Engineer: The target is an HK97 gp10 family phage protein from Streptomyces.

Target sequence: MSGGSFQHPSQLAAALERGGKAAVAAAETAMRHGAKALVVQVQRNASGRPGPRVITGRYRASWESDVRRAGPMIVAEVGTNAPQGRRLEFGFVGVDSLGRHFAQRPFPHLGPAVAAFGPLLVRELGRAVSEEL

Starting minibinder sequence: MKKDFKVKEVYSVDENGNERYTYYMWNEELGVYRILEDRLLKDLDPDAPLTVEYTLTFDDDKEKYRRIFE

Predicted complex (target, then binder):
């Protein structure tokens, strides 16, 4: 039994050889452009309510993207290492690592950007890869 | 010849309550492309980095994903 849409294994291998390298390169490029676009959208969201207000701009500037190829995978990571990032996004009530009590209401900025981003990335990947076939 | 992908979105929740979206992209000549979207993880240490990750995996084993596209 075929796995639904499967053709003969030799046809699949030939398709991968014909389009695989170009398709992977197109996908990686689309992932890089998408990750950078997500950083920009997060930065826009972190430029005023309901997100965090701009103080010095250092927090906004701390947002980065990284896209790498790891064997059969392309991995895009978007984030910040700023210590206040999660507390700004989700809020926090408690004691920090220095024993200081504080309360922070949430100022979501990553969540709203991510909510629409997945479907957009999938469409861009499909378009980019399809052009290589 | 240009060909469109079929796309299937699968929503799940892992054992820690984290939402996940997995997108399967099917093309007749290339097989299945899989994207896993990791949603924001609210239960991490508040001092942990705030990140999201997307992993795109190429997989030509169509039988492995047959139920997804039925």
């Amino acid at each position: 039994m075929s796995g639904g849409s499967f053709q003969h294994p030799s046809q699949l291998a030939a398709a991968l050889e014909r389009g695989g390298k170009a398709a992977v390169a197109a996908a990686e490029t689309a992932m890089r452009h998408g990750a950078k676009a997500l950083v920009v959208q997060v930065q826009r969201n972190a430029s005023g309510r309901p997100g965090p207000r701009v103080i010095t701009g250092r927090y906004r500037a701390s947002w980065e993207s990284d896209v790498r190829r790891a064997g059969p995978m392309i991995v895009a990571e978007v984030g910040t290492n700023a210590p206040q990032g999660r507390r700004l996004e989700f809020g926090f009530v408690g004691v920090d690592s220095l024993g200081r009590h504080f309360a922070q209401r949430p100022f979501p900025h990553l969540g709203p950007a991510v909510a629409a981003f997945g479907p957009l990335l999938v469409r861009e990947l499909g378009r980019a890869v399809s052009e290589e076939l | 010849m240009k060909k469109d992908f079929k796309v299937k979105e699968v929503y799940s929740v892992d054992e820690n309550g984290n939402e996940r979206y997995t997108y399967y992209m099917w093309n007749e000549e290339l097989g299945v492309y899989r994207i896993l979207e990791d949603r924001l993880l609210k239960d991490l240490d508040p001092d942990a980095p705030l990140t999201v990750e997307y992993t795109l995996t190429f997989d030509d084993d169509k039988e492995k994903y047959r139920r997804i596209f039925e």

Analyst: Every structure and binding outcome here is a computed prediction, not a measurement.

Engineer: The first round changes the binder's leucine 44 to serine. What happens?

Analyst: Leu44, in a loop, rests against target Arg86. The mutation is predicted to weaken binding sharply, and no reliable binding position emerges. Serine is probably too short and polar to cover the arginine's hydrocarbon stem. The starting sequence remains the best design so far.

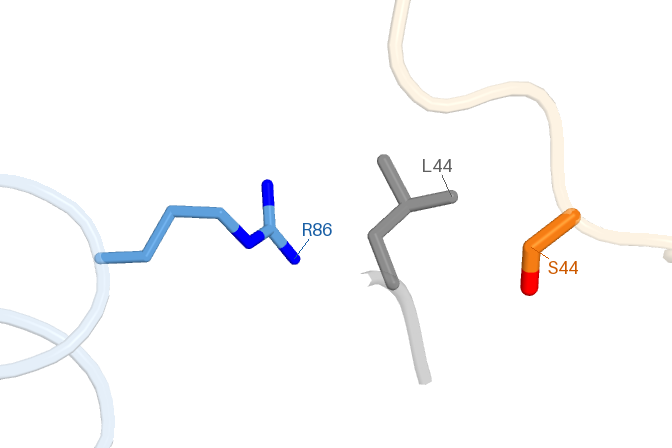
Binder leucine 44 to serine, overlaid on the earlier pose near target Arg86, with the old side chain gray, the new orange and the target blue. Here and below, any dashes link polar atoms that lie close in one sampled model; a bond that most other predictions lack is treated as absent in the text.

Engineer: What about tyrosine 54 to phenylalanine with phenylalanine 58 to alanine?

Analyst: Both lie in the binder's fourth strand. Tyr54 touches target Phe117 and Leu121, Phe58 touches Val24, Ala27 and Ile74, and their backbones hydrogen-bond to target Ala76 and Pro72 respectively. The pair is predicted to weaken binding. Phe54 keeps its backbone bond and meets target Leu38 and Leu121, but Ala58 only grazes Leu12. Losing the ring at 58 may matter, though neither mutation is isolated.

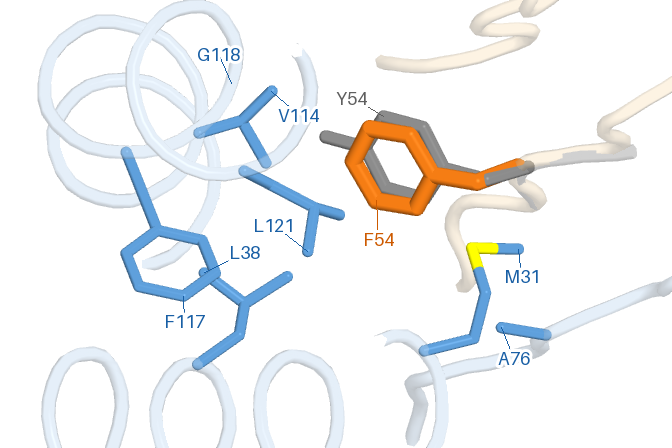
Binder tyrosine 54 to phenylalanine near target Leu38, Phe117 and Leu121.

Engineer: And tyrosine 54 to leucine with phenylalanine 58 to aspartate?

Analyst: This removes both rings from those same hydrophobic patches. Binding is predicted to weaken greatly. Leu54 retains only its backbone bond, and Asp58 just brushes target Pro72. Strand pairing apparently needs support from side-chain packing.

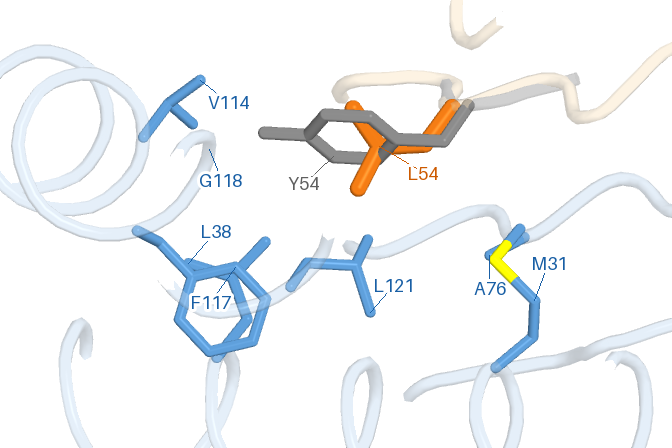
Binder tyrosine 54 to leucine near target Ala76, Phe117 and Leu121.

Engineer: How does tyrosine 23 to asparagine fare?

Analyst: Tyr23, on the binder's second strand, lies over Gly118 and Val122 in a target helix. The prediction is much weaker binding, with no dependable placement. Glycine leaves room for a broad ring, which small, polar asparagine probably cannot replace.

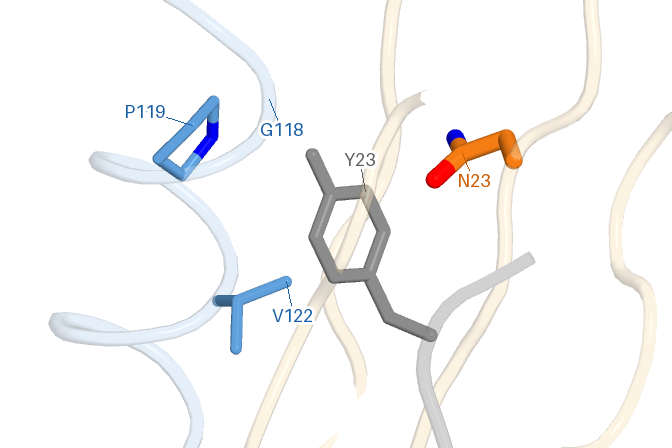
Binder tyrosine 23 to asparagine, overlaid on the earlier pose near target Gly118 and Val122.

Engineer: What does proline 46 to aspartate do?

Analyst: This binder loop proline touches target Phe92. The mutation is predicted to strengthen binding, so it joins the best design so far. Asp46 still touches Phe92, while binder Asp47 loses its salt bridge to target Arg87. Negative charge may suit the nearby target Arg86 and Arg87, but the contacts don't explain the gain.

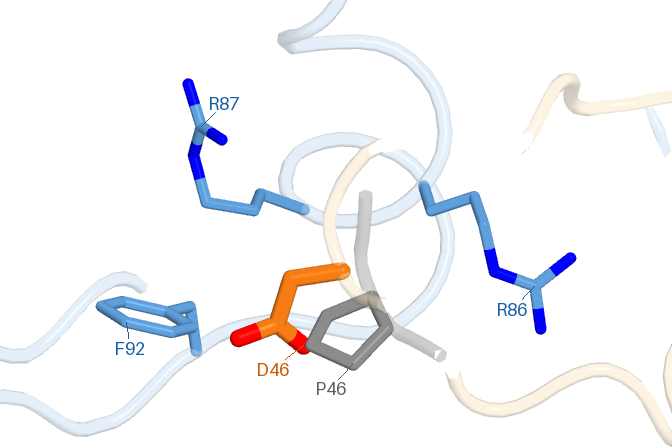
Binder proline 46 to aspartate near target Arg86, Arg87 and Phe92.

Engineer: With Asp46 in place, what about valine 52 to asparagine?

Analyst: Binder Val52, in the fourth strand, pairs its backbone with target Val78 and contacts Val114. Asparagine is predicted to weaken binding severely, leaving the complex uncertain. Its amide would likely give up water without finding partners in this hydrophobic spot.

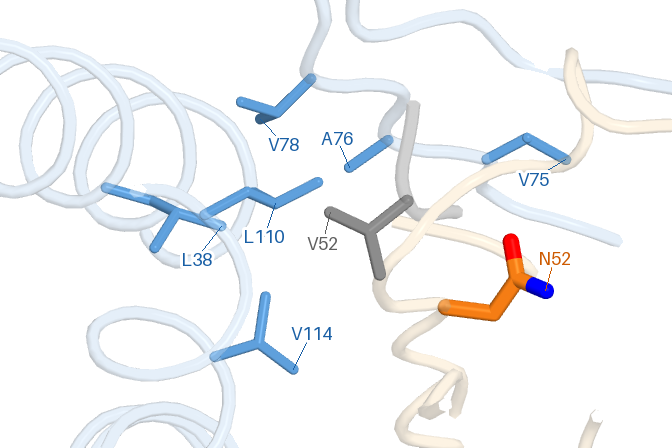
Binder valine 52 to asparagine, overlaid on the earlier pose near target Val78 and Val114.

Engineer: Alanine 48 to arginine with leucine 56 to glycine?

Analyst: The binder's loop residue Ala48 grazes target Arg86. Its Leu56 nestles against target Ala27, Met31 and Ile74, pairing backbones with Ile74. Predicted binding weakens drastically, and no clear arrangement emerges. Glycine may remove packing and loosen the strand, or the arginine may repel Arg86.

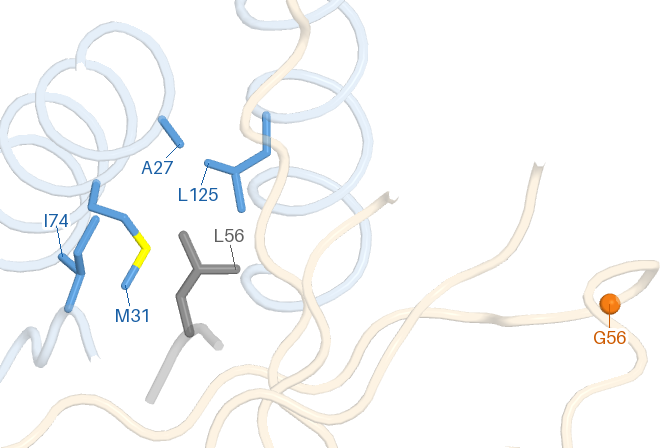
Binder leucine 56 to glycine, overlaid on the earlier pose near target Ala27, Met31 and Ile74.

Engineer: What follows from arginine 39 to glutamate?

Analyst: Arg39 reaches from a binder loop to target Val114. Reversing its charge is predicted to weaken binding greatly. Yet Glu39 still touches Val114, and binder Ile35 gains contact with target Val122, so the contacts leave this loss unexplained.

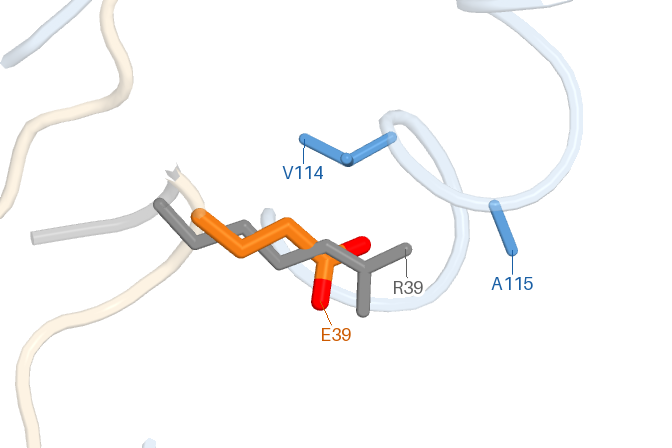
Binder arginine 39 to glutamate near target Val114 and Ala115.

Engineer: And threonine 57 to lysine?

Analyst: Thr57, in the binder's fourth strand, lies against target Met73. Much weaker binding is predicted. Lys57 keeps that contact, while binder Ile35 gains target Val122 and binder Leu41 loses target Phe90. Threonine's branched side chain may support the strand better, although the contacts give no clear cause.

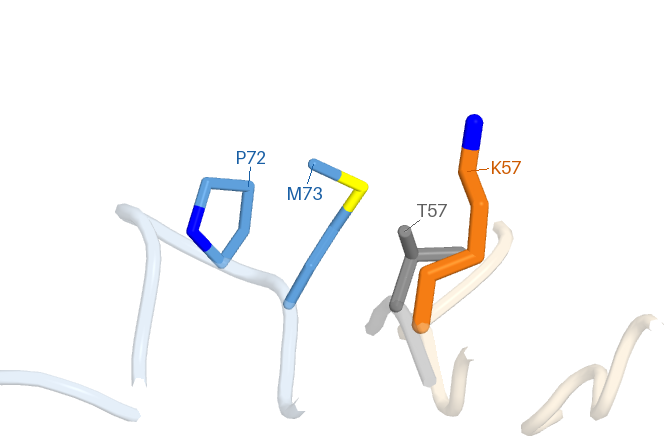
Binder threonine 57 to lysine near target Pro72 and Met73.

Engineer: The next round pairs methionine 25 to glutamine with proline 49 to glutamine. What happens?

Analyst: Met25, on the binder's second strand, contacts target Val122 and Leu125. Its loop residue Pro49 skims target Thr80, Asn81 and Arg86. Together the mutations are predicted to weaken binding sharply, with no trustworthy pose. A polar amide against the hydrophobic helix could be responsible, as could a floppier loop.

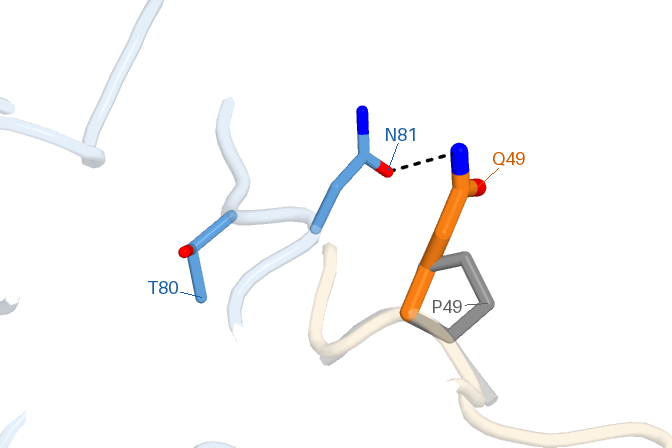
Binder proline 49 to glutamine near target Thr80 and Asn81.

Engineer: What about glutamate 37 to arginine with tyrosine 54 to aspartate?

Analyst: Glu37, on the binder's third strand, lightly touches target Val114 and Gly118, while binder Tyr54 sits against target Phe117 and Leu121. Binding is predicted to weaken greatly, and the binder's position is unresolved. Burying a charge where the ring sat is a plausible cause, though Arg37 may contribute.

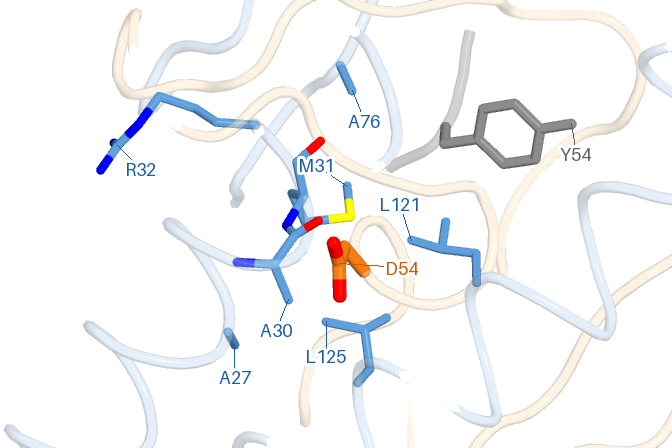
Binder tyrosine 54 to aspartate, overlaid on the earlier pose near target Met31, Ala76 and Leu121.

Engineer: How about valine 52 to glutamate?

Analyst: This again replaces the valine beside target Val78 and Val114. It is predicted to weaken binding severely, with no reliable complex. As with asparagine, the hydrophobic surroundings seem to disfavor a polar group.

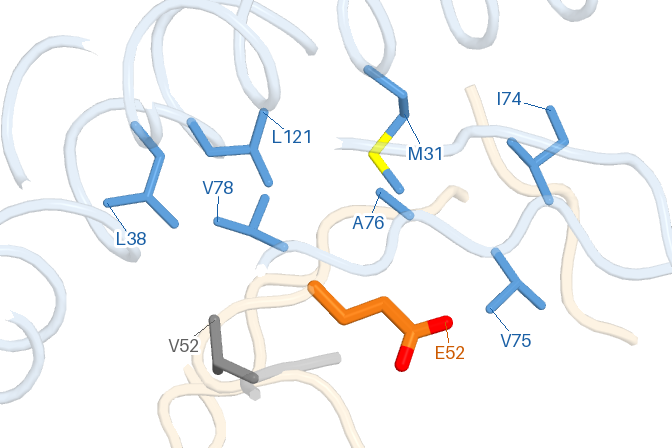
Binder valine 52 to glutamate, overlaid on the earlier pose near target Leu38, Ala76 and Val78.

Engineer: Tyrosine 21 to arginine with tyrosine 54 to phenylalanine?

Analyst: Tyr21, on the binder's second strand, makes no lasting target contact, whereas Tyr54 meets target Phe117 and Leu121. Weaker binding is predicted. Arg21 grazes target Val114 and Ala115, and Phe54 contacts Leu38 and Phe117, keeping its backbone bond. Other contacts come and go. Both variants carrying Phe54 fall behind, hinting that the hydroxyl helps, but each has a second mutation.

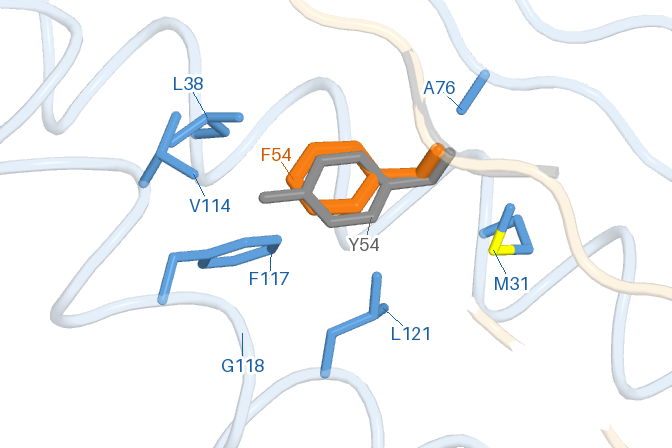
Binder tyrosine 54 to phenylalanine near target Leu38, Ala76 and Phe117.

Engineer: And tyrosine 23 to phenylalanine with aspartate 47 to serine?

Analyst: Binder Tyr23 covers target Gly118, Pro119 and Val122, and the binder's loop residue Asp47 touches target Pro83. The combination is predicted to weaken binding. Phe23 preserves the ring's contacts, while Ser47 has no consistent partner. That suggests a cost at 47, without excluding a role for the missing hydroxyl at 23.

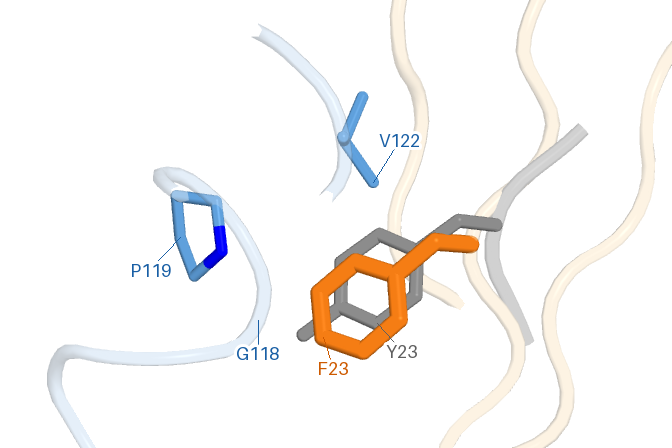
Binder tyrosine 23 to phenylalanine near target Gly118, Pro119 and Val122.

Engineer: What does valine 52 to alanine do?

Analyst: It trims the side chain touching target Val114. Predicted binding weakens greatly. Ala52 keeps the backbone bond to target Val78 but loses Val114, although binder Phe58 gains contacts with target Pro72 and Ile74. Taken with asparagine and glutamate, this suggests position 52 needs both hydrophobicity and sufficient bulk.

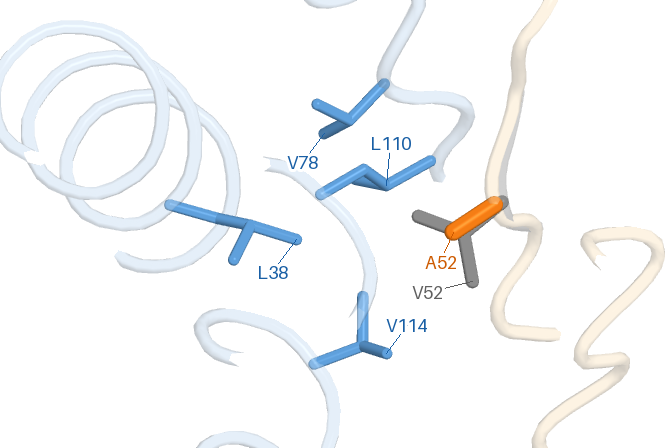
Binder valine 52 to alanine near target Val78, Leu110 and Val114.

Engineer: What about tryptophan 26 to arginine with tyrosine 33 to leucine?

Analyst: Trp26, on the binder's second strand, has no persistent target contact, and Tyr33, on the third, rests on target Val129. The pair is predicted to strengthen binding, and both join Asp46 in the best design so far. Arg26 also lacks a steady partner, and Leu33 only brushes Val129. Elsewhere, binder Glu37 and Phe58 gain packing against target Val114 and Ala27 respectively. The sheet may settle better, but neither mutation can be credited alone.

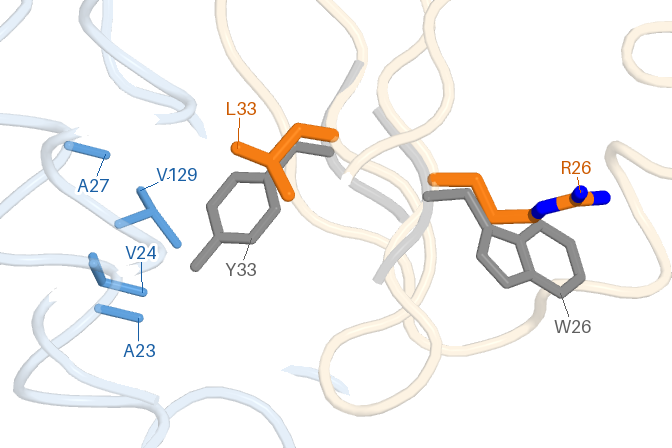
Binder tyrosine 33 to leucine and tryptophan 26 to arginine, with target Ala23, Val24, Ala27 and Val129.

Engineer: On that design, how does leucine 44 to serine with alanine 48 to glutamate fare?

Analyst: Both binder loop residues touch target Arg86, Ala48 only lightly. Binding is predicted to weaken sharply, with no convincing placement. Glutamate could in principle attract the arginine, but apparently does not offset Ser44, which was already costly alone.

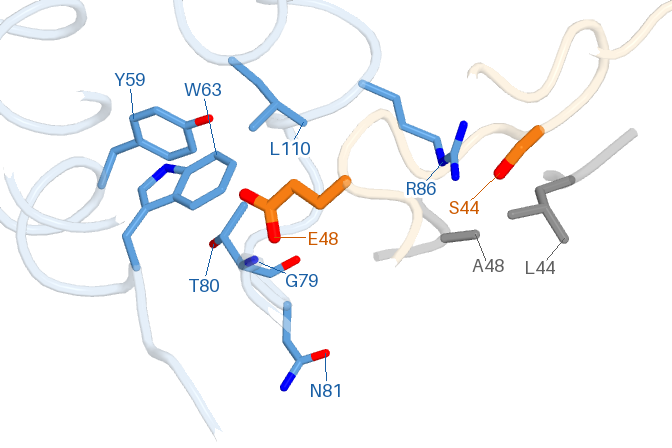
Binder leucine 44 to serine and alanine 48 to glutamate, overlaid on the earlier pose near target Thr80, Asn81 and Arg86.

Engineer: And valine 32 to alanine with lysine 42 to arginine?

Analyst: Neither the binder's third-strand Val32 nor its loop Lys42 consistently touches the target. The mutations are predicted to weaken binding greatly. Arg42 reaches target Phe90 and binder Ile35 gains Val122, but binder Leu30 and Asp47 lose target Ala23 and Pro83 respectively. Alanine might destabilize the sheet, though the cause is unclear.

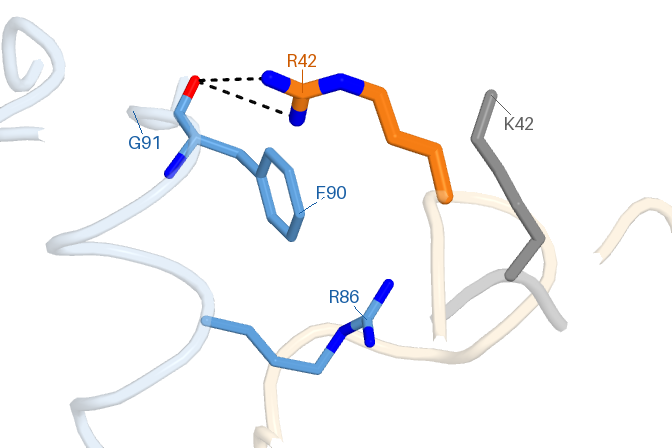
Binder lysine 42 to arginine near target Arg86, Phe90 and Gly91.

Engineer: Which design is best overall?

Analyst: The one carrying proline 46 to aspartate, tryptophan 26 to arginine and tyrosine 33 to leucine. Together they are predicted to strengthen binding greatly over the start, with a confidently modeled interface.

Final sequence: MKKDFKVKEVYSVDENGNERYTYYMRNEELGVLRILEDRLLKDLDDDAPLTVEYTLTFDDDKEKYRRIFE

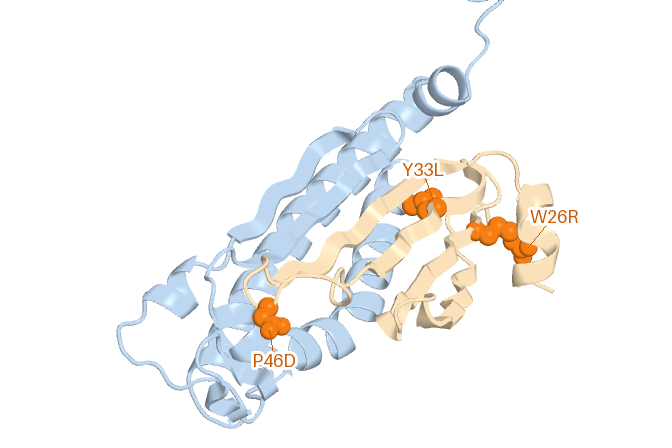
The final complex, with the target pale blue, the binder pale orange and the side chains that differ from the start as orange spheres.

Engineer: What does this target want from a binder?

Analyst: The predictions favor a strand whose backbone pairs with target Thr80, Val78, Ala76 and Ile74, through binder Leu50, Val52, Tyr54 and Leu56. These positions and Phe58 supply hydrophobic packing. The clearest evidence is at 52, where valine beats smaller, polar and charged replacements. Rings at 54 and 58 and leucine at 56 are supported only by paired mutations. Leu50 sits among target Trp63, Phe90 and Leu110 but is never varied.

Beside that strand, the models favor an aromatic residue at binder 23 and probably a hydrophobic one at 25, covering the target helix around Val122. In the binder's loops, they favor leucine at 44 against target Arg86, aspartate at 46 and arginine over glutamate at 39. Threonine is preferred to lysine at binder 57, and Arg26 and Leu33 are favored as a pair.

The predictions argue against shrinking the main hydrophobic side chains or making them polar. They also caution against assuming that a mutation is harmless because its contact survives or its position lies off the interface.